# Side-chain choices for a nanobody against a head completion protein

An aspartate on a helix marks this site on the target, the head completion protein of an unclassified Caudoviricetes phage. In the starting design, a 116-residue nanobody, two arginines from CDR2 meet this aspartate, while CDR1 and CDR3 cover the neighboring helix surface and loops.

Target sequence: MLLTDLEACLDIKIAPEKEGTYKKRLAAAIDEAITYCNNDFKNAAGELEIPDGAQMGIALLVKGSFEQHNVQSQSLGDMSKSFFQGGTATAGYTKLNAYKRGKKVGYR

Starting nanobody: EVQLVESGGGQVETGGSLRLSCQASGSTDEILWMAWFRQRPGKEREFVATIRIFRGETTYGSSVKGRFTISRDNAKSTVYLQMNSLKPEDTAVYYCYAQEPTGRSWGQGTQVTVSS

Backbone model:
Amino acid sequence: MLLTDLEACLDIKIAPEKEGTYKKRLAAAIDEAITYCNNDFKNAAGELEIPDGAQMGIALLVKGSFEQHNVQSQSLGDMSKSFFQGGTATAGYTKLNAYKRGKKVGYR
Amino acid sequence: EVQLVESGGGQVETGGSLRLSCQASGSTDEILWMAWFRQRPGKEREFVATIRIFRGETTYGSSVKGRFTISRDNAKSTVYLQMNSLKPEDTAVYYCYAQEPTGRSWGQGTQVTVSS
Repeated sequence: MLLTDLEACLDIKIAPEKEGTYKKRLAAAIDEAITYCNNDFKNAAGELEIPDGAQMGIALLVKGSFEQHNVQSQSLGDMSKSFFQGGTATAGYTKLNAYKRGKKVGYR
Repeated sequence: EVQLVESGGGQVETGGSLRLSCQASGSTDEILWMAWFRQRPGKEREFVATIRIFRGETTYGSSVKGRFTISRDNAKSTVYLQMNSLKPEDTAVYYCYAQEPTGRSWGQGTQVTVSS
């Protein structure tokens, strides 16, 4: 999923000086989507390939991360938990619901 | 774009230990997970271990679980593979792997040889 895909989903233009921040938040949002969906989004070649509907959900998680006033920047390992709350993030999770997978060992 | 450099390979006797390192450089802030794969003589490349960079969650191949440990040092953009209780069947080229949102990167590999 490219930054240009994120721009298209949100109908925004990302300034060059903000690309680093958006790249980090996109990576964190993809990690959150993998966990939430229990889905690594791998294609037949074993590469990451995110369907368009899931891309919209991920984009909404990124947008919601900028709307959280209490979020503290931490290591990349901790960003996903703090950034993905609120109404916009909830809309993101709603889009992701279609891509959830159950595991054999009884977790959802 | 990420570049990966493996080190720490070599020759060791059965029952011995080795620690592999993989240093990532370039756009390392975008890495979703890193992994070790290996290619044994005459075999296809196979999964060894993975670590999710954001969460630290680890997963292992069944043949190495309990003997190998993957870990990370995010400050150095480095992952490690501690290999204990080595067996001749662990002889392989070990490859570092990184997954980004837009692509994947492989290292050149490091040879591990376990003698009887």

Every structure and binding outcome described here is computed rather than measured. Residues are numbered sequentially along each chain, not by an antibody scheme. All mutations are in the binder, and each variant is made from, and compared with, the best design so far.

1. What happens when Leu32 in CDR1 changes to Arg? Predicted affinity decreases sharply, and Leu32 stays. Leucine rests against the target's Ala27 and Ile30, whereas the arginine variant cannot be placed reliably on the target. This nonpolar patch probably offers nothing to offset burying a charge.

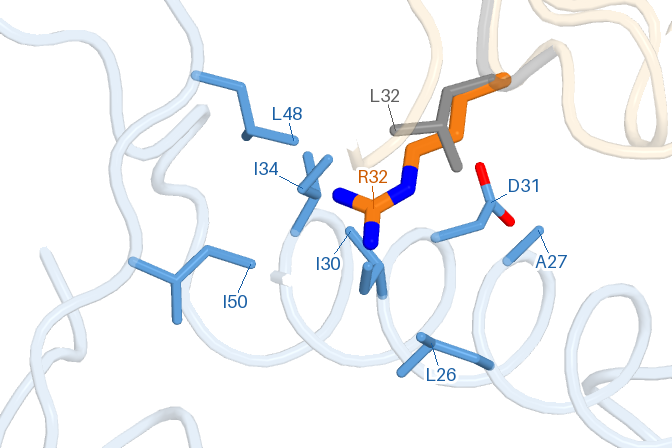
Leu32 to Arg, laid onto the earlier design's pose, with the old side chain gray, the new one orange and target residues, including Ala27 and Ile30, blue. These views use one predicted model apiece and draw its polar contacts as dashes; the description keeps to bonds found in a majority of the models.

2. How do Arg55 to Ser and Pro101 to Trp fare together? The pair is computed to be strongly unfavorable and is dropped. Arg55 in CDR2 forms salt bridges with target Asp31 and Glu32 and a hydrogen bond to Thr35. Pro101 in CDR3 lies against target Ala27 and Ile30 and makes a backbone-to-backbone hydrogen bond with Met1. The variant has no dependable binding geometry, and the loss cannot be assigned to either mutation alone.

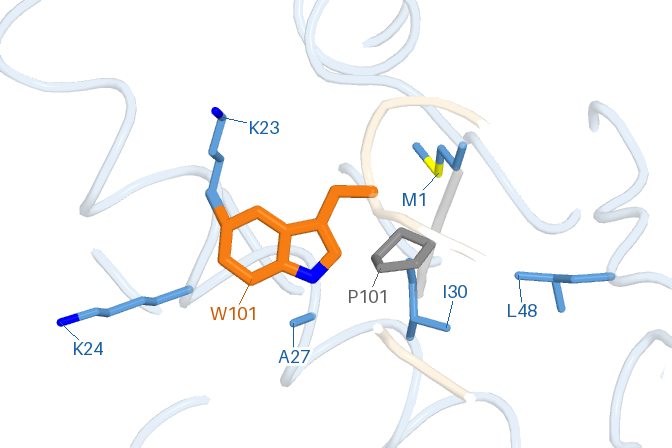
Pro101 to Trp, with target Met1, Ala27 and Ile30.

3. What does Arg52 to Ser do in CDR2? Predicted binding is greatly reduced, so Arg52 remains. The arginine forms a salt bridge with target Asp31 and hydrogen bonds to that residue's backbone and to Thr35. With serine, the binder's placement becomes uncertain. A short, neutral side chain presumably cannot replace this network.

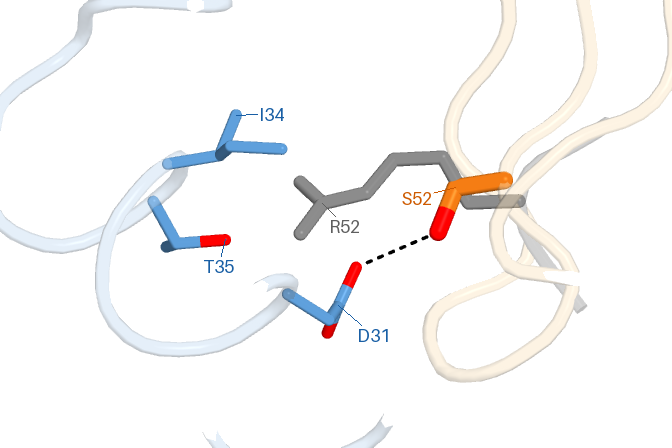
Arg52 to Ser, with target Asp31, Ile34 and Thr35.

4. What follows from Thr102 to Ser in CDR3? Predicted affinity increases, and Ser102 is carried forward. Threonine sits against target Leu2, while serine only grazes Met1 and Leu2. Meanwhile, the binder's Gln99 gains a hydrogen bond to the backbone of target Leu48, and its Pro101 reaches target Leu26. Removing a methyl group may let the loop settle more closely.

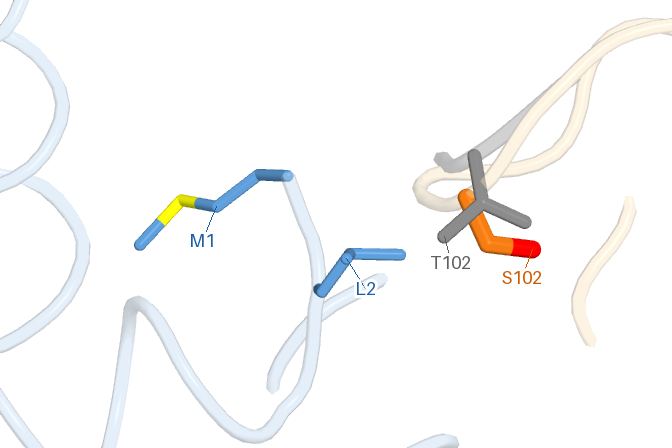
Thr102 to Ser, beside target Met1 and Leu2.

5. How does Pro101 to Arg fare? It is expected to hurt badly and is not kept. Proline contacts target Leu26, Ala27 and Ile30 and hydrogen bonds to Met1 through the backbone, but no trustworthy arrangement emerges with arginine. A compact, rigid ring likely suits this nonpolar spot better than a long, charged chain.

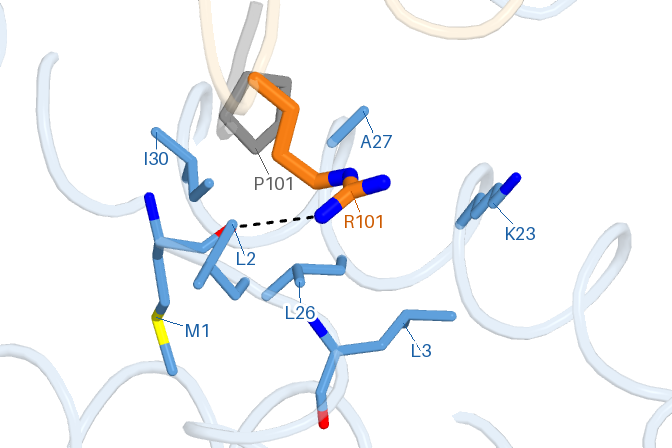
Pro101 to Arg, with target Met1, Leu26, Ala27 and Ile30.

6. What is the effect of Ser102 to Val? Predicted binding is much reduced, and serine stays. Valine leans on target Leu2, and binder Phe54 picks up target Met79, but the Gln99 hydrogen bond and the Pro101 contact that arrived with serine both disappear. Branched like threonine, valine may hold the loop away from its closer fit.

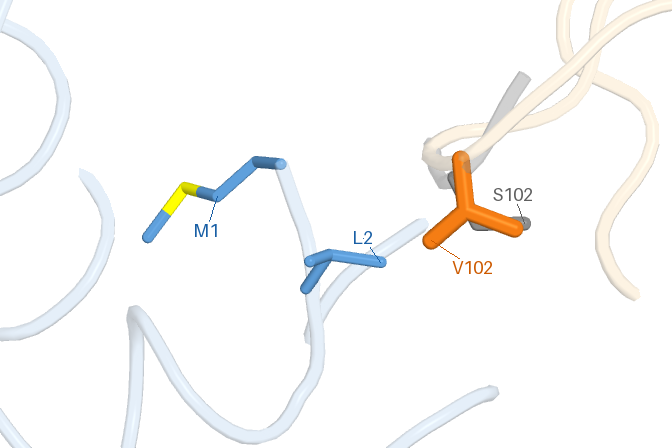
Ser102 to Val, beside target Met1 and Leu2.

7. What does Ser102 to His do? This mutation is computed to be highly unfavorable and is set aside. Histidine presses against target Leu2, which serine hardly reaches, and binder Pro101 loses target Leu26. Together with threonine and valine, it suggests that small size matters more here than direct contact.

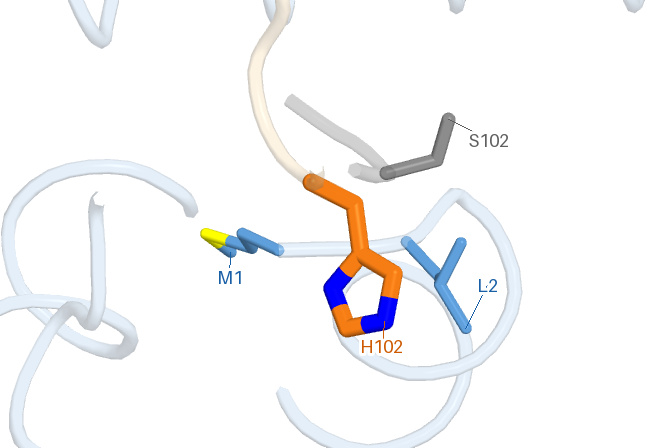
Ser102 to His, beside target Met1 and Leu2.

8. What happens with Gly103 to His in CDR3? Predicted affinity decreases, so glycine is retained. Glycine just brushes target Glu47, and histidine finds no lasting partner, although binder Ser102 now rests on target Leu2. The added side chain may alter the loop's shape, but the contacts give no clear explanation.

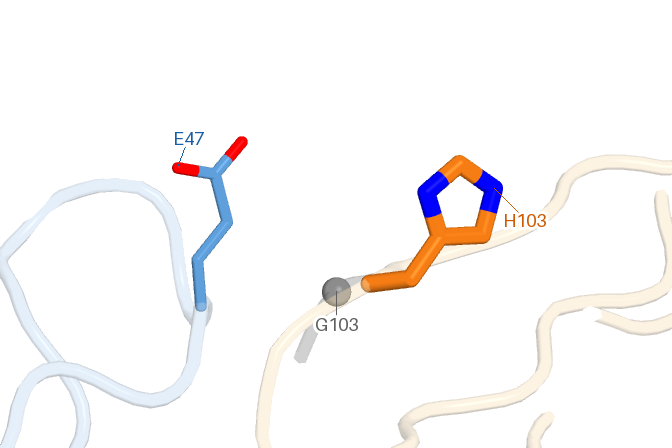
Gly103 to His, near target Glu47.

9. How does Glu100 to Gly in CDR3 fare? Predicted binding is sharply reduced, and Glu100 stays. Both residues make only glancing contact with target Leu48, so direct interactions do not explain the result. The neighboring Pro101 does lose target Leu26, which hints that glycine loosens the loop.

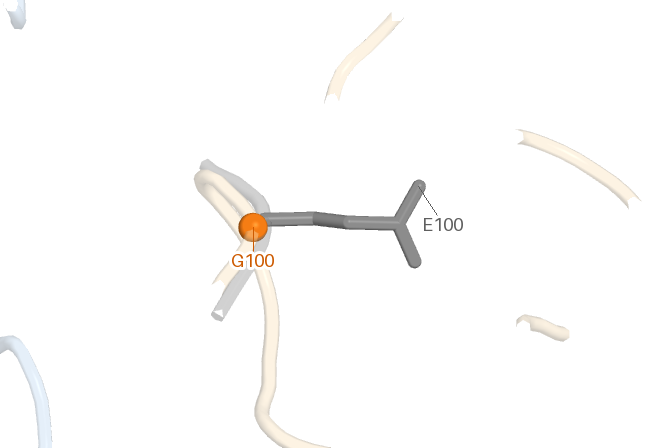
Glu100 to Gly, with no target residue close enough to be drawn.

10. What follows from Arg55 to Tyr? The change is expected to hurt severely and is discarded. Arginine pairs with target Asp31 and Glu32 and hydrogen bonds to Thr35, whereas the tyrosine variant has no well-defined position on the target. Tyrosine can donate a hydrogen bond, but this acidic patch probably calls for a positive charge.

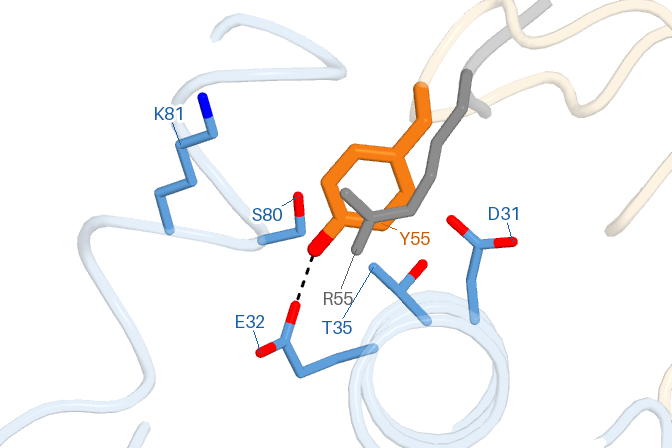
Arg55 to Tyr, with target Asp31, Glu32 and Thr35.

11. What is the effect of Phe54 to Tyr in CDR2? It is computed to be unfavorable, so Phe54 remains. Phenylalanine lies across target Ala27, Ala28 and Asp31, while tyrosine contacts target Leu76 instead. The added hydroxyl may be hard to accommodate without moving the ring off the helix.

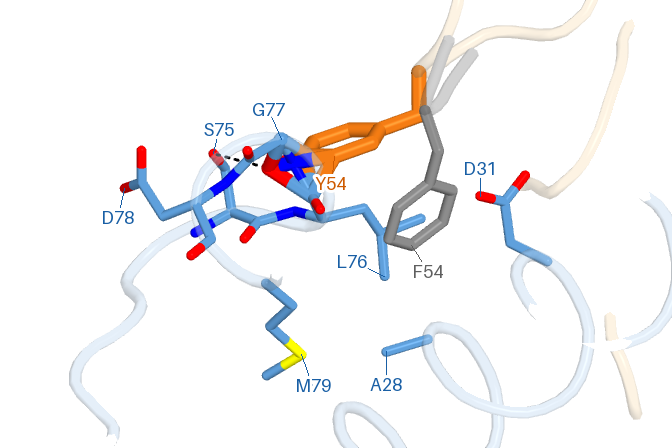
Phe54 to Tyr, with target Ala28, Asp31 and Leu76.

12. What does Leu32 to Phe do? Predicted affinity decreases, and the mutation is dropped. The ring keeps target Ala27 and Ile30 and adds Asp31 and Ile34. Binder Phe47 also reaches target Tyr107, and binder Arg104 hydrogen bonds to the backbone of target Gly46. However, the binder's Asp29 loses its salt bridge with target Lys24, and its Trp33 and Arg55 lose packing against target Leu48 and Asp31, respectively. The extra bulk seems to gain contacts at its neighbors' expense.

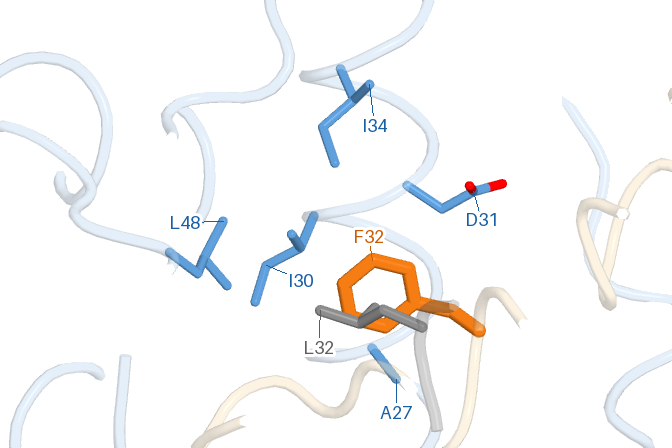
Leu32 to Phe, with target Ala27, Ile30, Asp31 and Ile34.

13. How does Glu30 to Thr in CDR1 fare? Predicted binding is improved, and Thr30 joins Ser102 in the best design so far. Glutamate touches target Lys23 without forming a salt bridge, while threonine nestles against target Lys23, Lys24 and Ala27. Lysine has a long hydrocarbon stem, and a short, branched side chain may fit such stems better than an unpaired acid does.

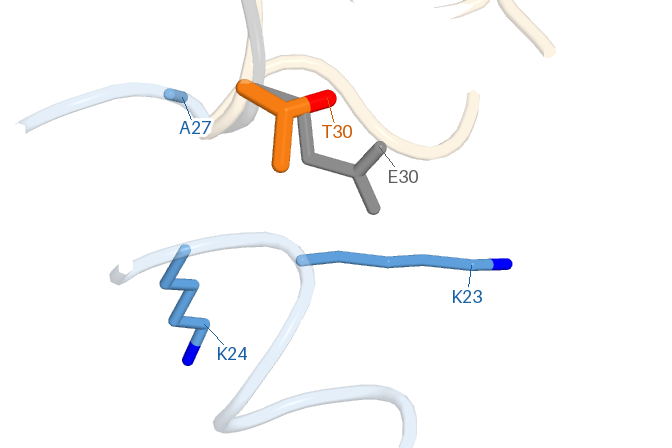
Glu30 to Thr, with target Lys23, Lys24 and Ala27.

14. What happens with Leu32 to Tyr? It is expected to hurt and is not adopted. Like leucine, tyrosine contacts target Ala27 and Ile30, but the binder shifts. Its Pro101 trades the backbone hydrogen bond with target Met1 for one with Leu3, and its Phe37 meets target Gly46 and Glu47. Binder Asp29 and Phe54 lose packing against target Lys24 and Ala28, respectively. An aromatic ring again appears too large for the existing fit.

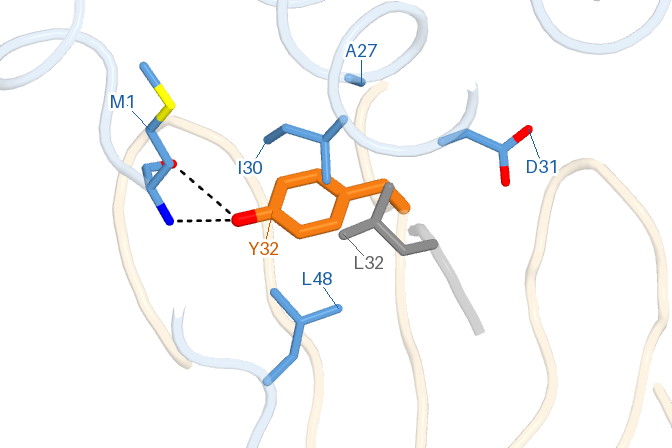
Leu32 to Tyr, with target Met1, Ala27 and Ile30.

15. How do Leu32 to Val and Tyr97 to Leu fare together? The pair is computed to be favorable, and both are carried forward. Valine keeps leucine's contacts with target Ala27 and Ile30. In CDR3, Tyr97 hydrogen bonds to the backbone of target Gly46, whereas Leu97 has no consistent target contact. These contacts do not explain the gain, and neither mutation can be credited alone.

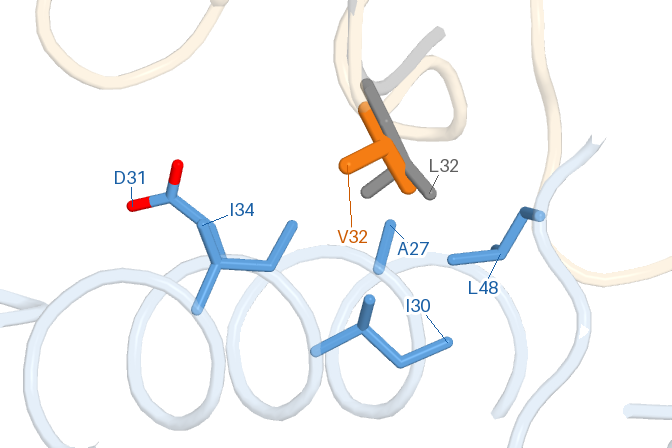
Leu32 to Val, with target Ala27, Ile30 and Ile34.

16. What is the effect of Arg52 to Tyr? Predicted affinity decreases steeply, so arginine stays. Its salt bridge with target Asp31 and hydrogen bonds to Asp31 and Thr35 give way to faint contacts with target Ile34, Asp40 and Lys42. Binder Arg55 also stops packing against target Asp31. Since both serine and tyrosine fall far short, arginine's charge and hydrogen-bonding geometry probably matter more than bulk.

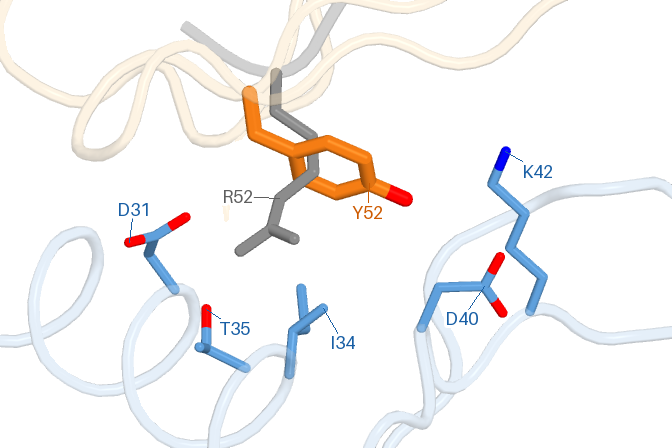
Arg52 to Tyr, with target Asp31, Ile34, Thr35, Asp40 and Lys42.

17. What does Phe54 to Asn do? Predicted binding is reduced, and Phe54 is kept. Asparagine hydrogen bonds to the backbone of target Met79 but gives up the ring's contacts with target Ala27, Ala28 and Asp31. The new polar bond apparently does not repay the lost packing.

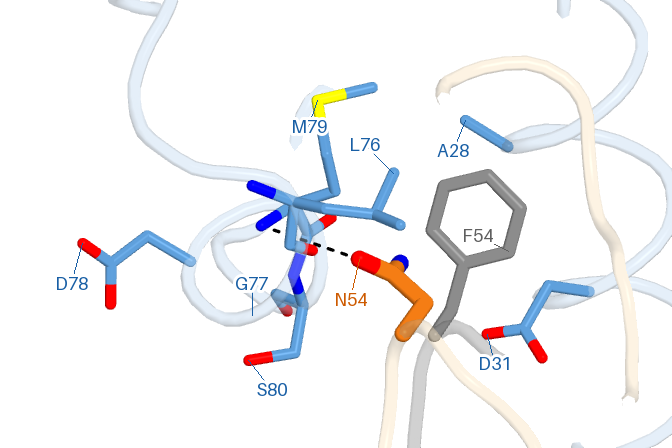
Phe54 to Asn, with target Ala28, Asp31 and Met79.

The best design overall comes from variant 15 and carries Glu30 to Thr, Leu32 to Val, Tyr97 to Leu and Thr102 to Ser. Its predicted binding is greatly improved over the start, and its interface is modelled with confidence.

Final nanobody: EVQLVESGGGQVETGGSLRLSCQASGSTDTIVWMAWFRQRPGKEREFVATIRIFRGETTYGSSVKGRFTISRDNAKSTVYLQMNSLKPEDTAVYYCLAQEPSGRSWGQGTQVTVSS

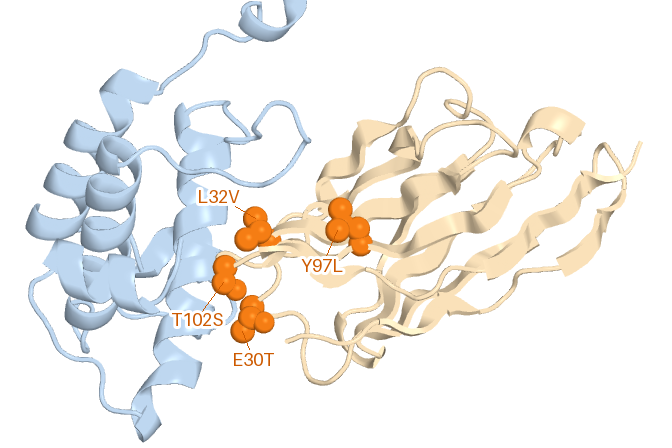
The whole final complex, with the target pale blue, the binder pale orange and the side chains that differ from the start as orange spheres.

What does this target want from a binder? The predictions favor arginines at binder positions 52 and 55, facing the target's Asp31, Glu32 and Thr35. On the adjacent helix surface, formed by target Leu26, Ala27, Ala28 and Ile30, they favor nonpolar binder residues: phenylalanine at 54, proline at 101 and a modest aliphatic side chain at 32, either leucine or valine, the latter tested only alongside Leu97.

Around this core, the predictions prefer threonine to glutamate at binder position 30, and a CDR3 with Glu100, a small Ser102 and Gly103, even though these three scarcely contact the target. The final model also has salt bridges from binder Glu1, Asp29 and Arg104 to target Lys23, Lys24 and Glu47, respectively, and places binder Trp33 and Gln99 against target Leu48, though no variant tests these binder positions.

The predictions argue against replacing either CDR2 arginine with a neutral residue, putting arginine or an aromatic ring at 32, adding polarity at 54, substituting the proline at 101, placing glycine at 100, or enlarging 102 or 103. Here, an added contact is not expected to help when it comes at the cost of the fit around it.